Substitutions in a minibinder against a bacteriophage protein

The starting design was a 72-residue minibinder whose three helices lay against a largely helical, nonpolar surface of the target, a bacteriophage protein. Binding was never measured, and all structures and outcomes described here came from computational prediction.

Target sequence: MEFEIKGVNYRTAKLDVFQQLKVSRKLLPVLAGLVSEFSTLKAQAAAGNSGAVLESVLPKIADTLAALPDEDVNAVIYPCLSVVSRQHEKGWTKVFDQGVLMFDDTDLFTMLQLVARVVADSLGNFLKELPASETSTPPVA

Starting design: SDELMERFGERIEEIVKGASPITKMFLIVMAEAFKEDLEEMKEEDEEVDEKFYEILISIVEVILSKLYENNN

Modelled complex:
Amino acid sequence: MEFEIKGVNYRTAKLDVFQQLKVSRKLLPVLAGLVSEFSTLKAQAAAGNSGAVLESVLPKIADTLAALPDEDVNAVIYPCLSVVSRQHEKGWTKVFDQGVLMFDDTDLFTMLQLVARVVADSLGNFLKELPASETSTPPVA
Amino acid sequence: SDELMERFGERIEEIVKGASPITKMFLIVMAEAFKEDLEEMKEEDEEVDEKFYEILISIVEVILSKLYENNN
Repeated sequence: MEFEIKGVNYRTAKLDVFQQLKVSRKLLPVLAGLVSEFSTLKAQAAAGNSGAVLESVLPKIADTLAALPDEDVNAVIYPCLSVVSRQHEKGWTKVFDQGVLMFDDTDLFTMLQLVARVVADSLGNFLKELPASETSTPPVA
Repeated sequence: SDELMERFGERIEEIVKGASPITKMFLIVMAEAFKEDLEEMKEEDEEVDEKFYEILISIVEVILSKLYENNN
């Protein structure tokens, strides 16, 4: 997948299955709780029972956010950055290698936009399947 | 209800105030991306009542509101 941020062209590969597992494991508590209840939550929302939906969902989201230390954030960021390249001179150059950002113009916001694009590309089929009332486990190839 | 969402917002504010700058920015970027996905699904998903997506979007908006208030 290729895209542009601030006039710079980037390219991402998909995370491999072990990287997908590491990333999804940090997201899994929210996703698993929501997917297992999707049919019930959808029916409650359609019936206008937003209170029951909120009672089920809000504690799970709050608990997950409260339990997100910086180490877990880095555990998502590093694998995602490892599959990103940017157009540089006449080729594609890795933006992140061995724990080091290879370009000094990559600010925090740009770095996190790259991460979001990798997550969307690698786990996008997973997100599209959330309404299907299936368990949210990353596929194992 | 409005009361549940208000208490959620208070809980989120406590969490955000204790979070590092990198964690706050991470949450902003991911929540904005998720909100865009929800808005697209709300328009495109004919099998799910849009009220489901509206509830999820409202939750994400509360989270973003607290993140932006505490990012200054």

On binder helix 1, Phe8 rested against target Leu58, Ile61 and Ala62. Helix 2 placed Met25, Phe26, Val29 and Met30 on the target surface around Val73, Leu112 and Ala116, while helix 3 set Phe52 against target Leu41, Lys42 and Ala45. Binder Ser20 and Thr23 formed hydrogen bonds to target Asp70. Each design below was built on the current lead, initially the starting design, and compared with it.

1. M25Y and M30V changed two methionines on binder helix 2. Met25 had touched target Leu108 and Leu112, and Met30 had touched target Ala116 and Val119. The design was a poorer predicted binder and could not be placed reliably on the target. A bulky ring or a short branched side chain may have fitted less well than flexible methionine, but the two effects could not be separated.

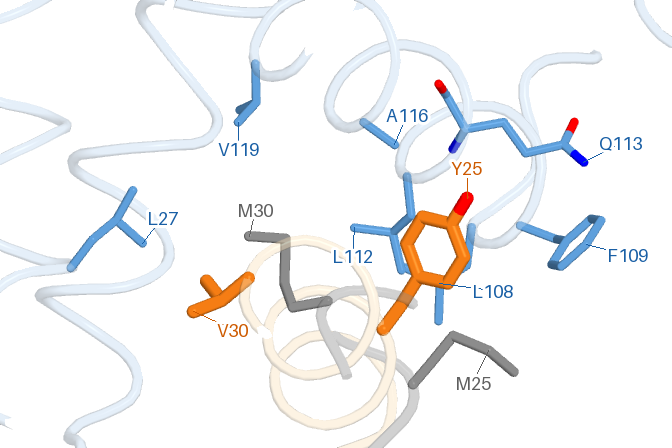
M25Y and M30V near target Leu108, Leu112, Ala116 and Val119, with old side chains in gray, new ones in orange and target residues in blue. These views use one predicted model apiece and draw its polar contacts as dashes; only those that persist from model to model count as bonds in the text.

2. F8Y added a hydroxyl to the ring lying on target Leu58, Ile61 and Ala62, and I59A shortened a helix 3 residue that met target Leu54 and Leu58. Together they gave a poorer predicted binder with an uncertain position. Burying a polar group, losing nonpolar bulk, or both could have been responsible.

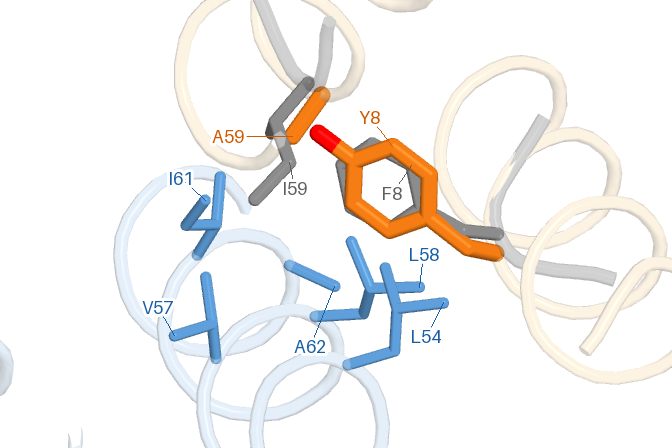
F8Y and I59A beside target Leu54, Leu58, Ile61 and Ala62.

3. F52R put arginine in place of the helix 3 ring that contacted target Leu41, Lys42 and Ala45. The result was a far poorer predicted binder. No dependable arrangement emerged, plausibly because the substitution removed aromatic packing and brought a positive charge close to target Lys42.

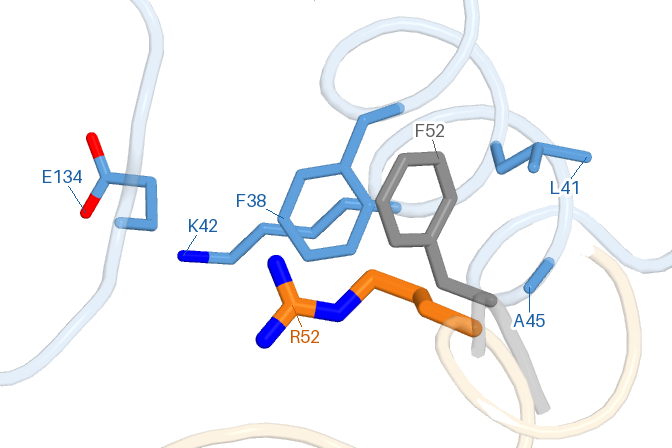
F52R with target Phe38, Leu41, Lys42 and Ala45.

4. D45Y replaced a binder loop aspartate that only grazed target Pro131. Predicted binding was about the same, and the substitution was not kept. Tyr45 found no lasting contact. Nearby, binder Asp49 left target Ala46 for a salt bridge with target Lys42, which binder Val48 no longer touched.

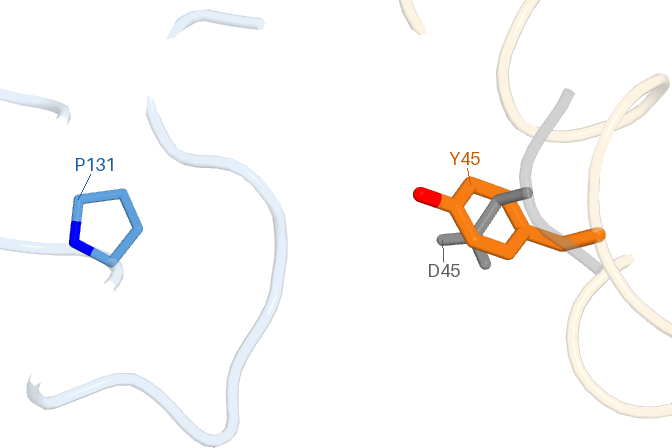
D45Y and target Pro131.

5. L27F enlarged a helix 2 residue that had brushed target Leu65 and Leu68. This design was a comparable predicted binder, so the current lead stood. Phe27 did settle against both leucines, but the added contact brought no evident benefit.

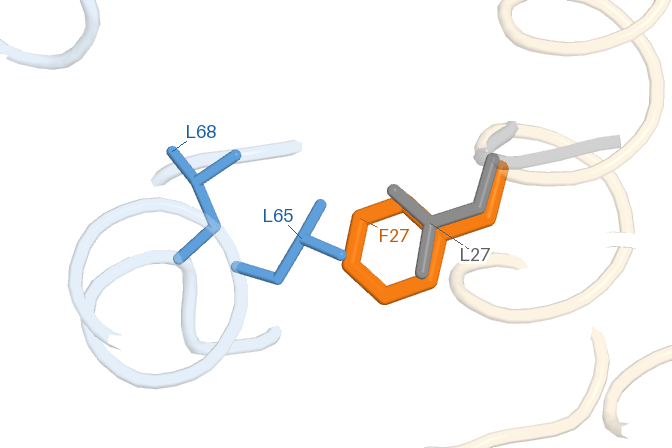
L27F next to target Leu65 and Leu68.

6. V48D and D49F altered neighbours on helix 3, where Val48 had touched target Lys42 and Asp49 had touched target Ala46. The pair made neither a better nor a poorer predicted binder and was set aside. Phe49 took over the contact with target Lys42 while Asp48 had no stable partner, so a gain may have offset a loss. Binder Phe34 also reached target Leu127, and binder Glu40 paired with target Lys128.

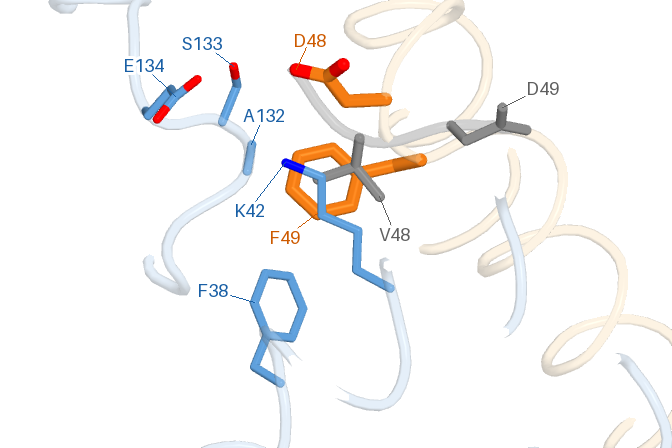
V48D and D49F near target Phe38 and Lys42, with the old binder superimposed on the new pose.

7. A19K lengthened a binder loop residue with no regular target contact, and D49F replaced the aspartate beside target Ala46. The design was a better predicted binder and became the current lead. Lys19 formed hydrogen bonds to the backbone of target Leu65, Ala66 and Leu68, Phe49 lay against target Lys42 and Ala46, and binder Asp45 gained a salt bridge to target Lys42. A lysine amine suits the free carbonyls at the end of a helix, which may explain the gain, although neither substitution was tested alone.

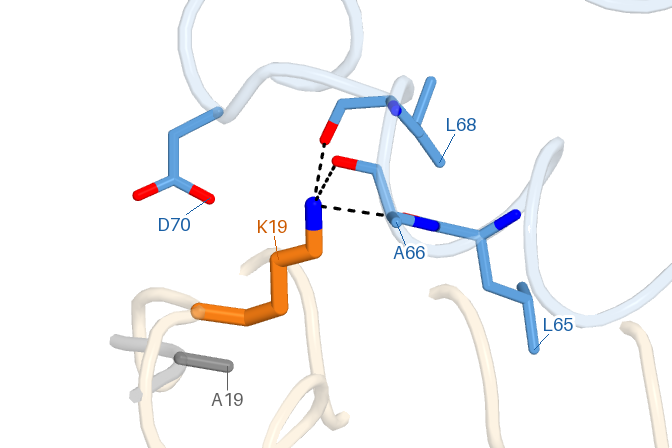
A19K with target Leu65, Ala66, Leu68 and Asp70.

8. F34Y added a hydroxyl to a helix 2 ring that had no consistent contact with the target. Predicted binding hardly moved, and Phe34 was retained. Tyr34 was similarly unengaged, which probably explains why the hydroxyl mattered so little.

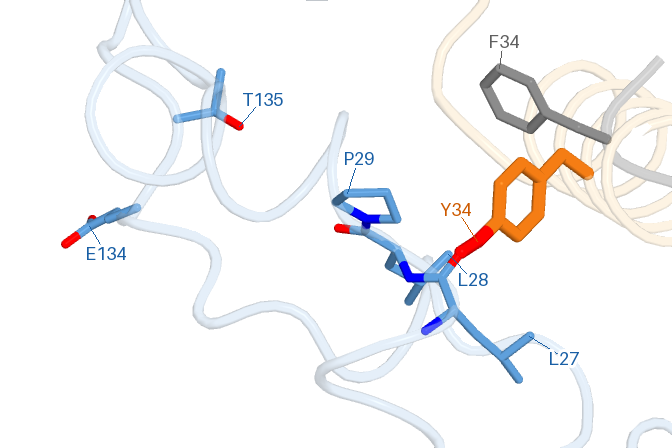
F34Y with target Leu27, Leu28, Pro29, Glu134 and Thr135.

9. F8K exchanged the helix 1 ring on target Leu58, Ile61 and Ala62 for lysine. A far poorer predicted binder resulted, with no trustworthy placement on the target. This nonpolar patch probably could not accommodate a charge in place of the ring, a reading consistent with design 2, which also made the position more polar.

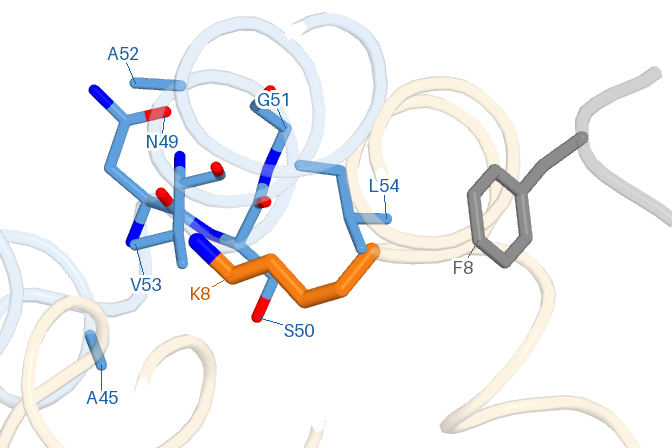
F8K superimposed on the earlier design's pose, with target Ala45, Ser50, Val53 and Leu54 among the residues drawn.

10. D45E extended the loop residue paired with target Lys42, and F52Y modified the ring touching target Phe38, Leu41, Lys42 and Ala45. This was a better predicted binder, and both substitutions were carried forward. Glu45 kept the salt bridge, Tyr52 stayed on target Leu41 and Lys42, and binder Leu56 gained contact with target Phe38. Preserving the charge and the ring while adjusting their reach may have seated helix 3 more favorably.

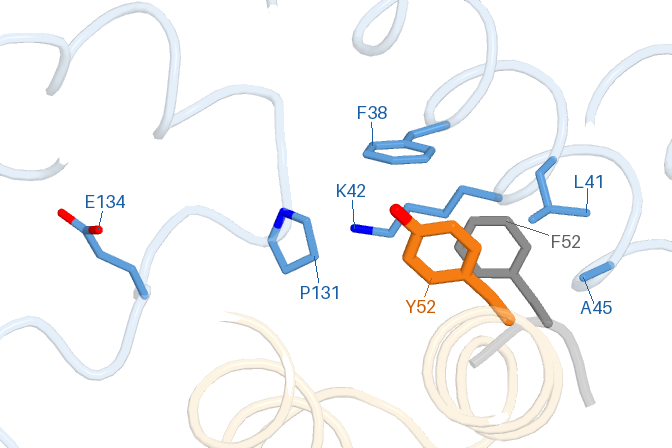
F52Y beside target Phe38, Leu41, Lys42 and Ala45.

11. E40R reversed the charge of a helix 2 residue that had no stable target partner. The design took over as the current lead, being a better predicted binder. Arg40 made no persistent contact either, though binder Tyr52 gained a hydrogen bond to the backbone of target Phe38. Direct contacts at the substituted position did not explain the gain.

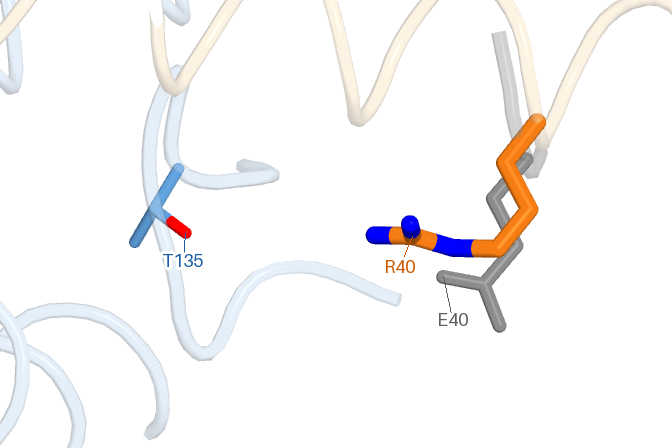
E40R and target Thr135.

12. D37A trimmed a helix 2 residue without regular target contact. Y52F removed the hydroxyl from the tyrosine that bonded to the backbone of target Phe38 and leaned on target Leu41 and Lys42. The combination was a poorer predicted binder and was dropped. Phe52 touched all three residues and target Ala45, but the hydrogen bond was gone. That loss was a plausible cause, though D37A may have contributed.

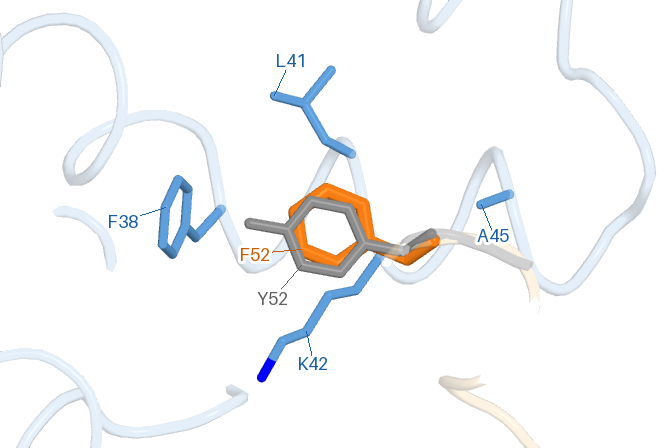
Y52F with target Phe38, Leu41, Lys42 and Ala45, the old binder overlaid on the new pose.

13. M25E and F34L changed helix 2, where Met25 had covered target Leu108, Phe109 and Leu112 and Phe34 had come to touch target Phe38. They produced a far poorer predicted binder. Glu25 remained against the two leucines but lost target Phe109, while Leu34 still met target Phe38. A carboxylate on a nonpolar patch seemed the likelier cause, although it was not tested separately.

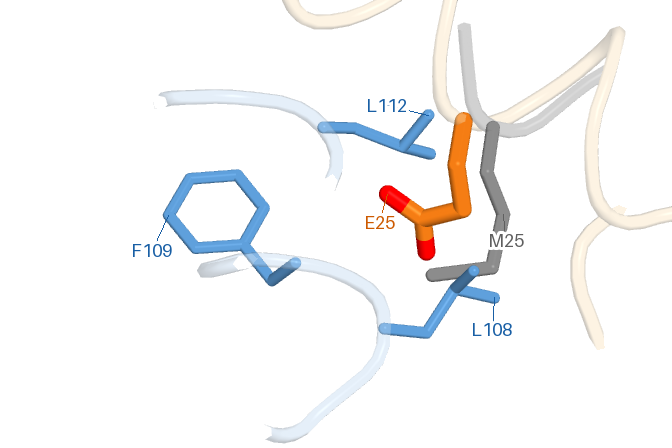
M25E against target Leu108, Phe109 and Leu112.

14. L56A shortened a helix 3 residue resting on target Phe38. It yielded a better predicted binder and was kept. Ala56 still touched that ring, now joined by binder Ile59 and Val60, and binder Ile55 regained target Leu41. The smaller side chain probably let the ring nestle closer to the helix. Binder Tyr52 lost its hydrogen bond, so that bond appeared dispensable in this setting.

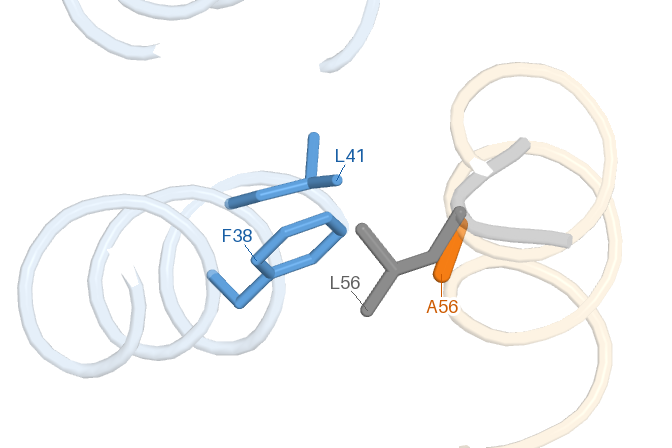
L56A beside target Phe38 and Leu41.

15. I63V removed one carbon from a helix 3 side chain in contact with target Leu65. As a predicted binder the design was about equal to the current lead, which kept Ile63. Val63 maintained the contact, suggesting that either branched side chain sufficed.

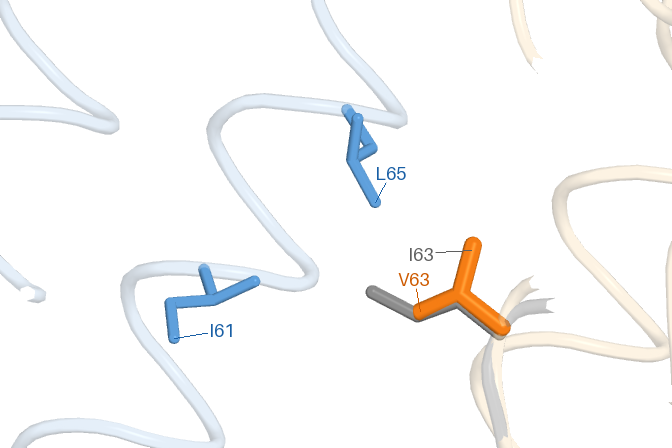
I63V near target Ile61 and Leu65.

16. A33M lengthened a helix 2 residue that lacked a steady partner, and F34G removed the adjacent ring from target Phe38. The design proved a better predicted binder and became the current lead. Met33 reached target Ala116 and Arg117, Gly34 only skimmed target Val140, and binder Met41 picked up target Ser136. Methionine may have extended the nonpolar face of helix 2, or removing the ring may have eased crowding.

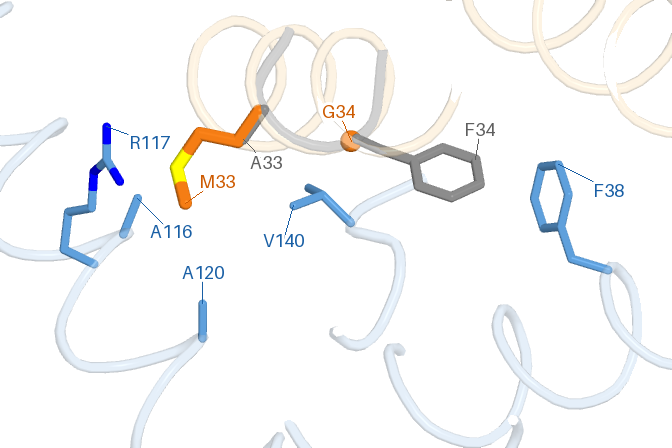
A33M and F34G with target Phe38, Ala116, Arg117 and Val140.

17. F26Y added a hydroxyl to the helix 2 ring seated on target Val73 and Ala116. The outcome was a poorer predicted binder, and Phe26 stayed. Tyr26 kept both contacts, while binder Met41 lost target Ser136. The likely cost was a polar group held in nonpolar surroundings without a hydrogen bond to the target.

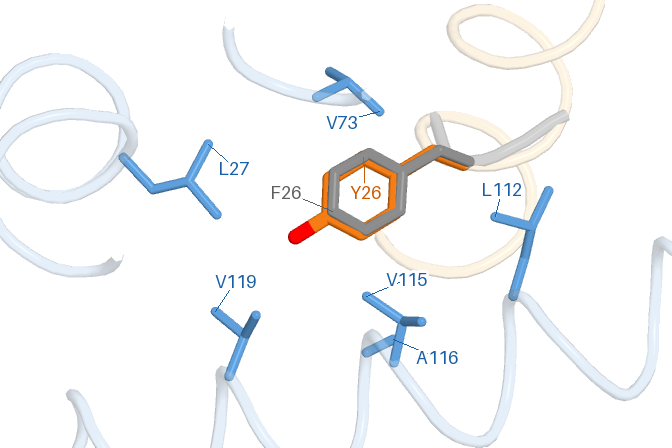
F26Y among target Leu27, Val73, Leu112, Val115, Ala116 and Val119.

Design 16 was the best overall, a far better predicted binder than the starting design, with a confidently modelled interface. It carried A19K, A33M, F34G, E40R, D45E, D49F, F52Y and L56A.

Final design: SDELMERFGERIEEIVKGKSPITKMFLIVMAEMGKEDLERMKEEEEEVFEKYYEIAISIVEVILSKLYENNN

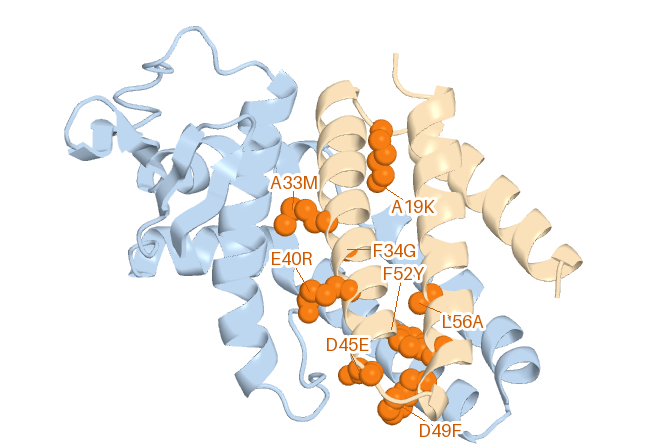
The final complex, with the target in pale blue, the binder in pale orange and side chains that differ from the start as orange spheres.

Against this target, the predictions favored a nonpolar core: binder Phe8 on target Leu58, Ile61 and Ala62, binder Met25 on target Leu108, Phe109 and Leu112, and binder Phe26 on target Val73 and Ala116. On helix 3 they favored an aromatic residue at position 52, probably tyrosine, and a small one at 56, with binder Ile59 helping to enclose target Phe38. Around this core, the favored designs had Lys19 bonded to the target backbone, Glu45 and Phe49 at target Lys42, and Met33, next to Gly34, on target Ala116 and Arg117, though each arrived as one of a pair of substitutions. Binder Arg40 was favored for no clear structural reason. The predictions argued against a charge at binder positions 8 and 52, and probably at 25, and against a ring hydroxyl at 26 and possibly at 8.